The starting design was a nanobody directed at an HTH cro/C1-type domain-containing protein from Sphingobium, and it sat with all three CDR loops against the helix near the target's N-terminus. The effects on binding described here, like the structures, were computed and not measured.

Target sequence: MAAPISTDERSEHFAFCVQLFGGTTAFSRRLGIDERAIRRFINGERPISDGLLEDTAKALRLLIAEATTAEAQIAASLRAGSPFIE

Starting nanobody: QVQLVESGGGLVQAGGSLRLACIASGRSFIFRDYAWFRQAPGKEREFVAAIEAIGGDTYYGESVKGRFTISRDNAKNTVYLQMNRLKPEDTAVYFCAARKANYDSPTDESTYKFWGQGTQVTVSS

Residues are numbered sequentially along each chain, without an antibody numbering scheme. In CDR1, Arg27 formed a salt bridge with the target's Glu9 and hydrogen-bonded to the backbone of Ala3 and Pro4. Binder Ser28 hydrogen-bonded to target Glu12 and His13, and binder Arg32 made a salt bridge with that same glutamate.

Farther along the helix, the target's Phe16 was surrounded by the binder's Phe31, Ala53, Ile54 and Ala101. In CDR3, Lys100 hydrogen-bonded to target Ser11 and the backbone of Ile42, while Tyr103 lay against target Gln19 and Gly23.

The first step was F31Y+A101S. Binder Phe31 had packed against target His13 and Phe16, and Ala101 against Phe16. Predicted binding was unchanged, and the starting design remained the working design. The variant had no reliable pose, so its contacts could not be read. Each change added a hydroxyl beside the target's aromatic ring, with no apparent net benefit.

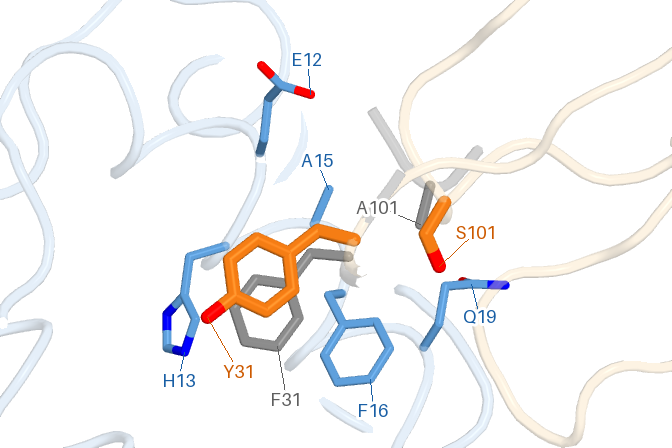
F31Y+A101S near target His13, Ala15 and Phe16, with old side chains in gray, new ones in orange and target residues in blue. The close-ups each come from a single predicted structure, whose polar contacts are dashed; the text goes by what most predictions agree on, which may be fewer bonds.

Step 2, A53W+I54S, altered CDR2, where Ala53 had touched target Phe16 and Ile54 had covered Phe16, Gln19 and Leu20. The modelled interface deteriorated, and the pair was dropped. No dependable pose emerged. Tryptophan may have been too large for an alanine's space, or serine too small and polar for that largely hydrophobic patch, but the two effects could not be separated.

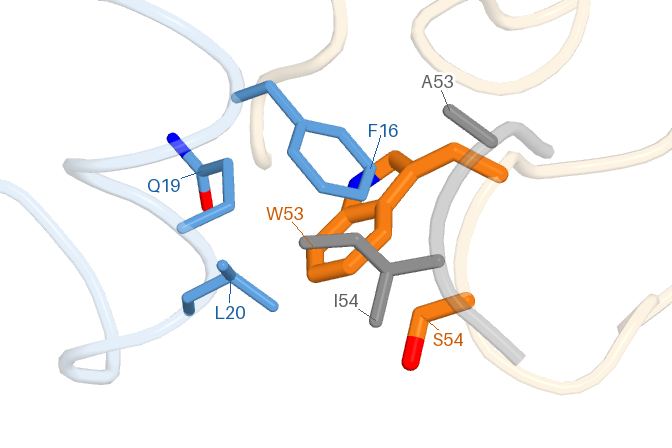
A53W+I54S beside target Phe16, Gln19 and Leu20.

Step 3 combined F31L+R32Y+N102R. Phe31 had rested on target His13 and Phe16, Arg32 had paired with Glu12, and Asn102 had only grazed Gln19. Predicted binding was reduced, and none of the changes was kept. The variant could not be placed with confidence. Losing the salt bridge was a plausible cause, although an aromatic ring had also been removed and a long charged side chain added.

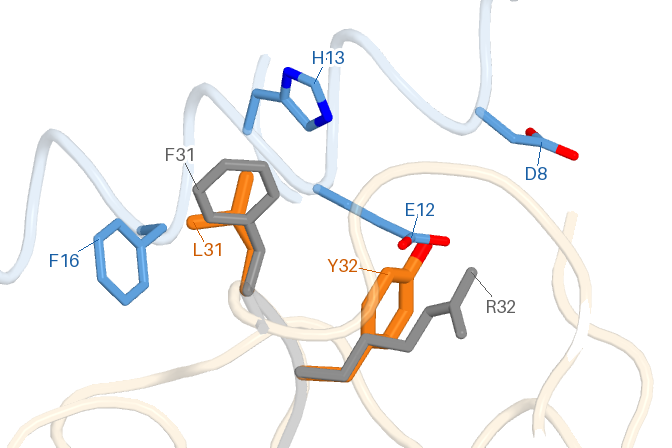
F31L+R32Y near target Glu12, His13 and Phe16, with the variant laid onto the earlier design's pose.

In step 4, N102S alone shortened the CDR3 residue that had brushed target Gln19. Predicted binding improved, and this variant became the working design. Ser102 formed a hydrogen bond to Gln19 through its own backbone. Since the new bond did not use the serine hydroxyl, the benefit may have come from the way the loop settled against the helix.

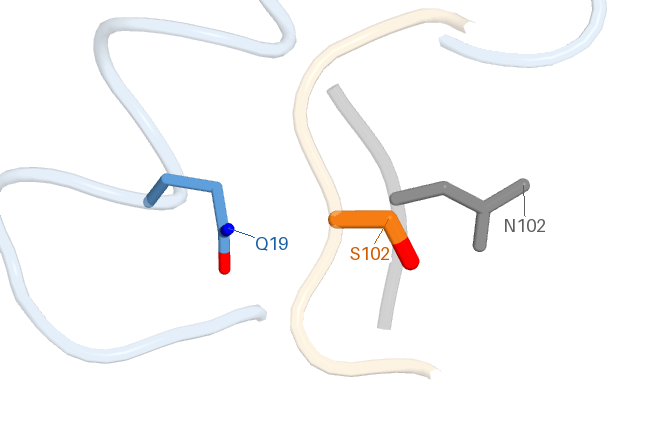
N102S next to target Gln19.

Step 5 made F31Y by itself, adding a hydroxyl to the ring that lay on target His13 and Phe16. This left predicted binding unchanged, and the working design kept its phenylalanine. Tyr31 packed against the same residues and made no new hydrogen bond, which suggested that the ring supplied the contact and the hydroxyl was simply tolerated.

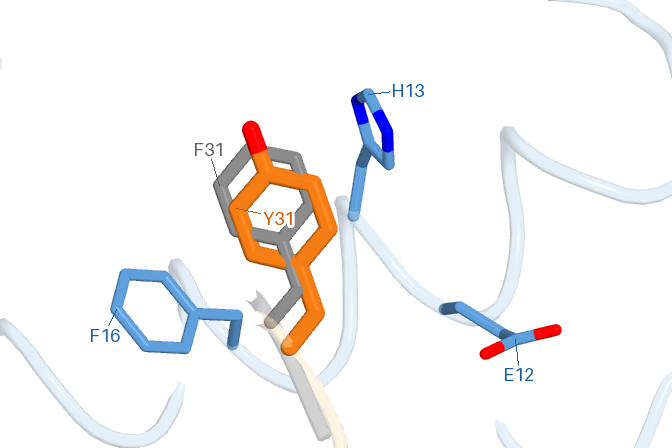
F31Y beside target Glu12, His13 and Phe16.

Step 6 was R32Y, at the arginine that had packed against target Glu12 and formed a salt bridge with it. The modelled interface deteriorated sharply, so Arg32 stayed. The variant lacked a trustworthy pose. Tyrosine can donate a hydrogen bond but has neither the positive charge nor the flexibility of arginine, and the loss of the charge pair was the likely explanation. This change could also have contributed to the decline in step 3.

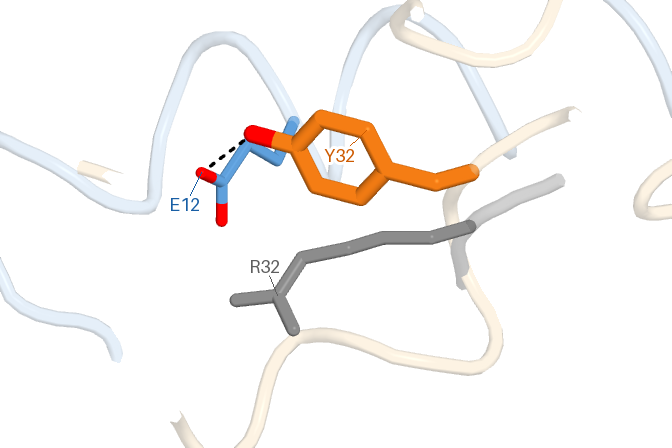
R32Y next to target Glu12.

Step 7 paired F31L+Y103F. Phe31 had contacted target His13 and Phe16, while Tyr103 had hydrogen-bonded to the backbone of Gln19 and packed along Gln19, Gly22 and Gly23. Predicted binding was greatly reduced, and both changes were discarded. With no firm pose to inspect, the cause stayed uncertain. Leucine may have fitted poorly against the target's rings, or phenylalanine may have left an entirely nonpolar group against exposed backbone.

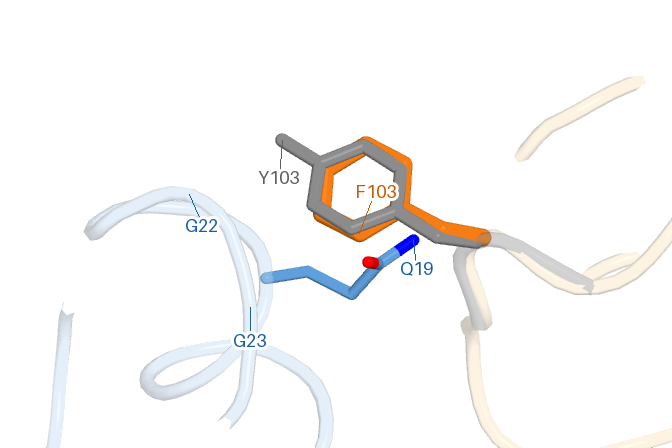
Y103F near target Gln19, Gly22 and Gly23, with the variant laid onto the earlier design's pose.

In step 8, F31V+S102I replaced the ring on target His13 and Phe16 and the serine whose backbone bonded to Gln19. Predicted binding was about the same, and the working design stood. Val31 touched target Glu12, His13 and Phe16, while Ile102 packed on Ala15 and Ile42 in place of the Gln19 bond.

Elsewhere, binder Ser28 gained a hydrogen bond to target Glu9 but stopped packing on Glu12. Arg27 lost its salt bridge with Glu9, and Ala101 lost contact with Phe16. These gains and losses may have cancelled, and in this combination an aromatic residue at position 31 was dispensable.

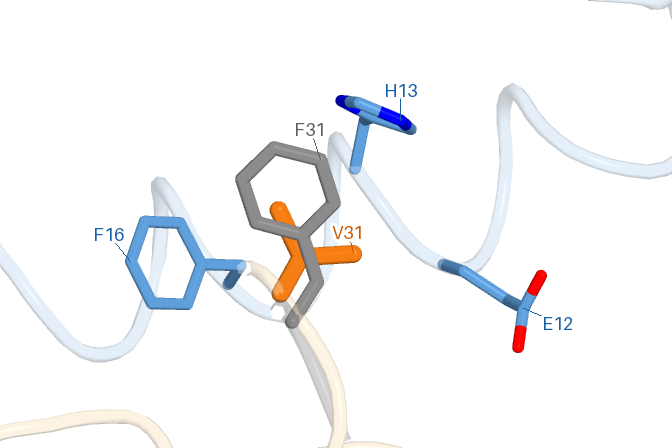
F31V beside target Glu12, His13 and Phe16.

Step 9, A101P, changed the CDR3 alanine that had sat against target Phe16. Predicted binding was reduced, and alanine was retained. The pose was too uncertain to show new contacts. Proline is nonpolar too, but it restricts the backbone and removes an amide hydrogen, so it may have distorted the loop at a point close to the target.

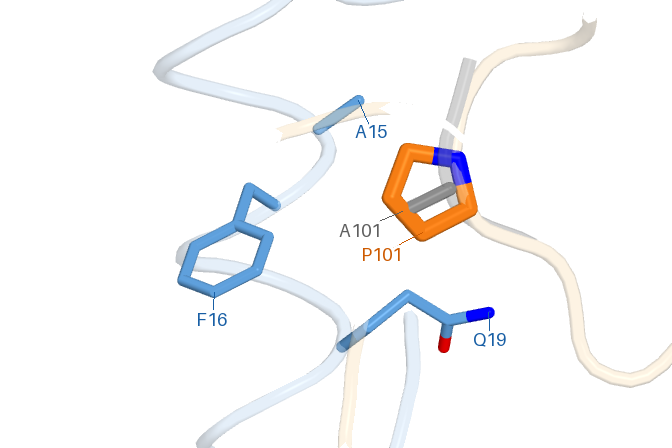
A101P near target Ala15, Phe16 and Gln19.

Step 10 was S102T, at the residue whose backbone hydrogen-bonded to target Gln19. The modelled interface neither improved nor deteriorated, and serine stayed. Thr102 kept the same bond. Its extra methyl group found no new partner, consistent with a small side chain here mainly allowing a backbone contact.

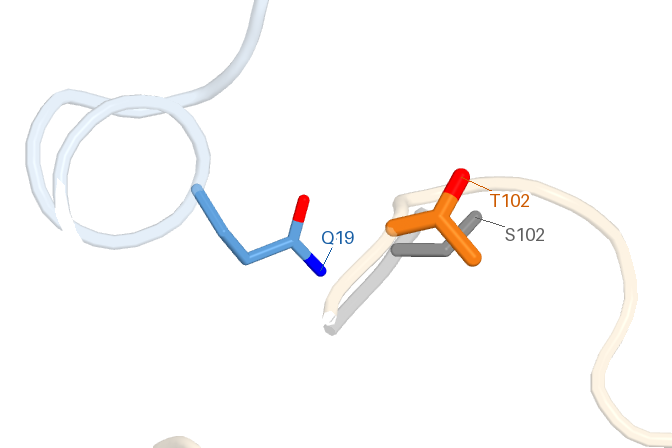
S102T next to target Gln19.

Step 11 introduced Y103D. The tyrosine had lain across target Gln19, Gly22 and Gly23 and hydrogen-bonded to the backbone of Gln19. The modelled interface improved, and Asp103 entered the working design. The aspartate showed a hydrogen bond from its own backbone to Gln19, and the ring's packing was gone. The contacts alone did not explain the gain, though a short polar side chain may have suited the end of the target helix better than a bulky ring.

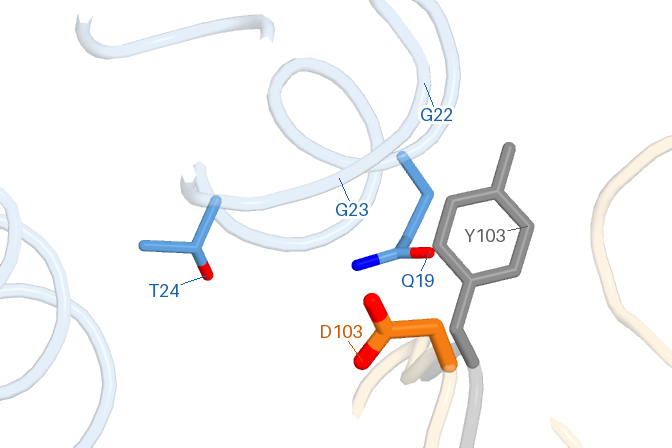
Y103D beside target Gln19, Gly22, Gly23 and Thr24.

Step 12 joined F31Y+I54V, at the binder residues that packed on target His13 and Phe16 and on Phe16, Gln19 and Leu20, respectively. Predicted binding improved, and both changes were carried forward. Tyr31 and Val54 kept their predecessors' partners. Binder Ala101 gained contact with target Ala15, Asp103 gained a hydrogen bond to the backbone of Thr24, and Arg27 lost its bond to Ala3.

A smaller residue at 54 may have let the nanobody shift and seat CDR3 more closely. However, F31Y had been neutral only on an earlier design and I54V was never tried alone, so the credit belonged to the pair.

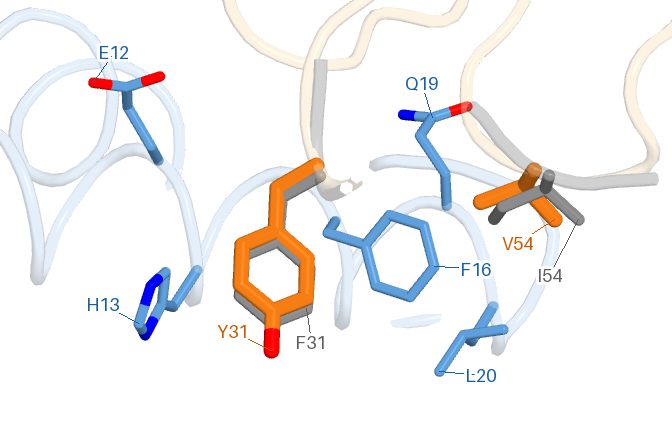
F31Y+I54V against target His13, Phe16, Gln19 and Leu20.

Step 13, D103Y, put tyrosine back. Asp103 by then packed on target Gln19 and Gly23, bonded to Gln19 through its own backbone and hydrogen-bonded to the backbone of Thr24. Predicted binding was reduced, and the aspartate was kept. Tyr103 recovered its former contacts with Gln19, Gly22 and Gly23 but made no bond to Thr24. Aspartate had now been preferred in two backgrounds, perhaps because a carboxylate can accept hydrogen bonds from exposed backbone amides, such as those at the start of a helix.

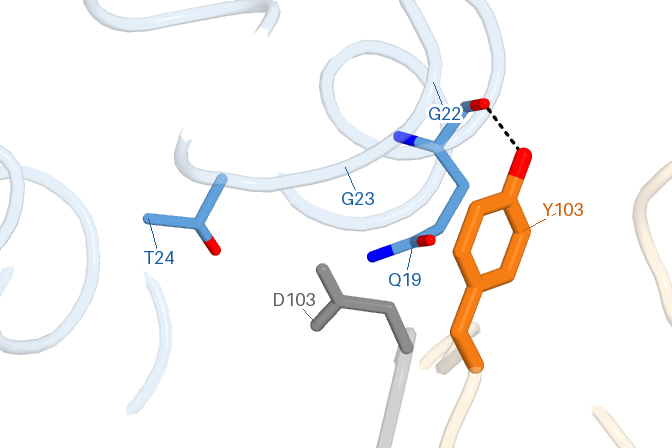
D103Y beside target Gln19, Gly22, Gly23 and Thr24.

Step 14 made S28T in CDR1, where the serine at this stage only packed against target Glu12. Predicted binding was unchanged, and the change was not adopted. Thr28 packed on both Glu9 and Glu12 and hydrogen-bonded to Glu12. The added contacts may have been worth little because a surface glutamate already bonds well to water.

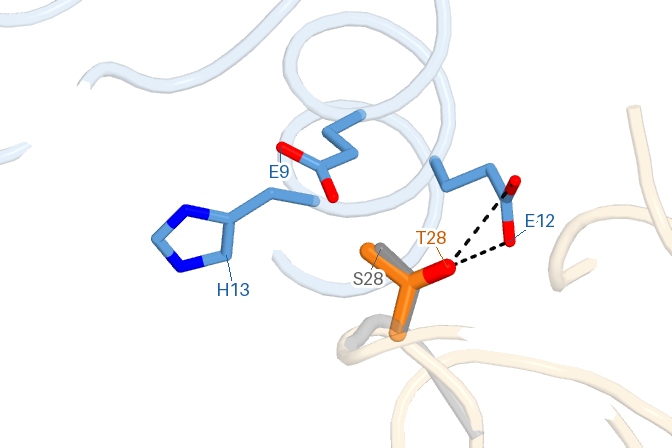
S28T near target Glu9, Glu12 and His13.

Step 15 was S28T+I30Q+E52N. Ser28 had rested on target Glu12, Ile30 had been in marginal contact with Phe16, and Glu52 had no consistent partner on the target. The modelled interface improved, and all three changes passed into the working design. Thr28 made the same contacts as in step 14, Gln30 only skimmed Phe16, and Asn52 still had no steady contact.

Because S28T alone had been neutral, the gain appeared to need at least one of the other changes, but direct contacts did not account for it. Removing a negative charge from a binder facing an acidic patch, or altering the loops' preferred shapes, were possible reasons.

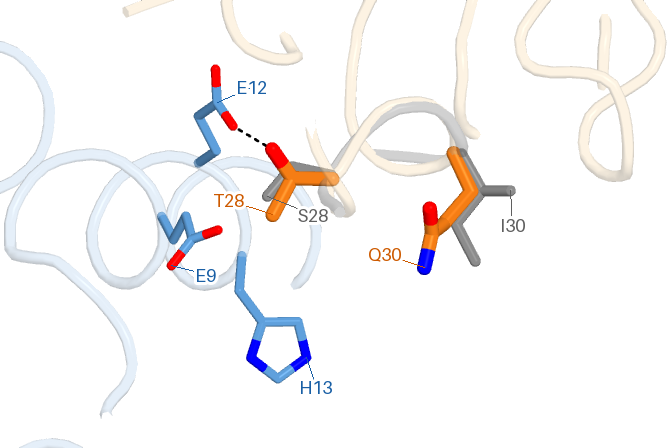
S28T+I30Q near target Glu9, Glu12 and His13.

Step 16 combined Y31V+K100N. Tyr31 had packed on target Glu12, His13 and Phe16. Lys100 had lain against Ser11, Glu12 and Ile42, hydrogen-bonding to Ser11 and the backbone of Ile42. Predicted binding fell steeply, and the pair was rejected. Val31 no longer reached His13, while Asn100 kept the hydrogen bonds and packed on Glu12 and Ala15. Binder Thr28 gained contact with His13, but Arg32 stopped packing on Glu12 and Ala101 left Phe16.

Valine at 31 had been tolerated in step 8, which cast suspicion on the loss of lysine's length and charge near Glu12. The background differed, however, and neither change was isolated.

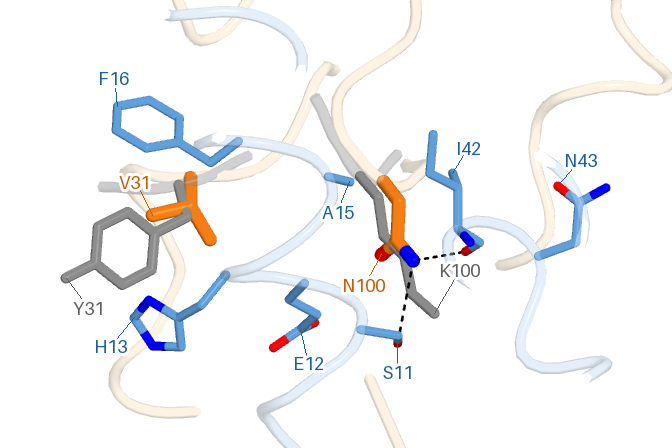
Y31V+K100N among target Ser11, Glu12, His13, Phe16 and Ile42.

In step 17, R32P replaced the arginine that packed on target Glu12 and made a salt bridge with it. The modelled interface deteriorated severely, and Arg32 was retained. No credible pose was found. Proline may have strained CDR1, but tyrosine had also caused a large loss here, so the missing charge pair was the simplest explanation for both.

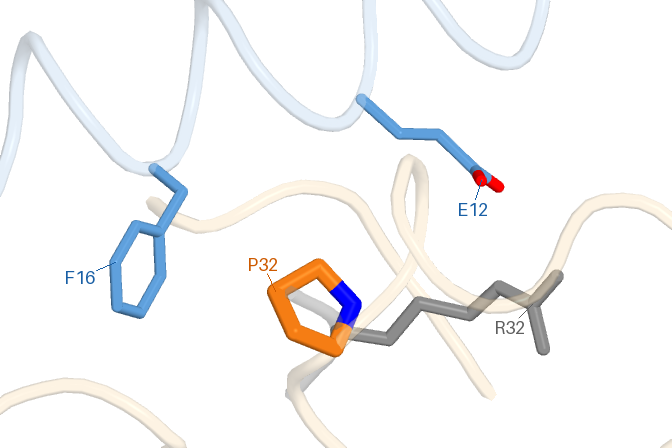
R32P near target Glu12 and Phe16, with the variant laid onto the earlier design's pose.

The best design overall was the one from step 15, carrying S28T+I30Q+F31Y+E52N+I54V+N102S+Y103D. Its predicted binding was greatly improved over the start, and its interface was modelled with confidence.

Final nanobody: QVQLVESGGGLVQAGGSLRLACIASGRTFQYRDYAWFRQAPGKEREFVAAINAVGGDTYYGESVKGRFTISRDNAKNTVYLQMNRLKPEDTAVYFCAARKASDDSPTDESTYKFWGQGTQVTVSS

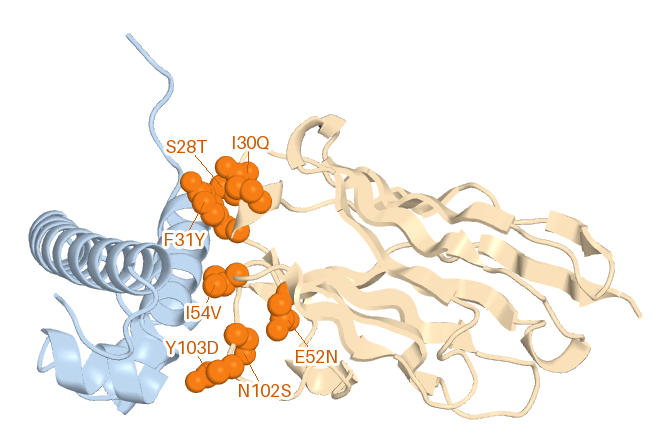
The whole final complex, with the target in pale blue, the binder in pale orange and the side chains that differ from the start as orange spheres.

Taken together, the predictions favored positive charge facing the target's acidic patch. The clearest case was binder Arg32 against Glu12, where both tyrosine and proline were very costly. Lys100, reaching target Ser11, Glu12 and Ile42, also looked worth keeping, although it was only changed as part of a pair. Arg27 paired with target Glu9 but was never varied, and serine or threonine served at binder position 28.

Around target Phe16 and Leu20, the predictions favored close, mostly nonpolar packing: tyrosine or phenylalanine at binder position 31, alanine at 53 and 101, and valine or isoleucine at 54. Toward target Gln19, Gly23 and Thr24, they favored short polar residues, with serine or threonine at 102 and aspartate at 103. The choices to avoid were giving up Arg32, proline at 101 and a return to tyrosine at 103. Leucine at 31, tryptophan at 53, serine at 54, asparagine at 100, arginine at 102 and phenylalanine at 103 also warranted caution, having appeared only in combinations that reduced predicted binding.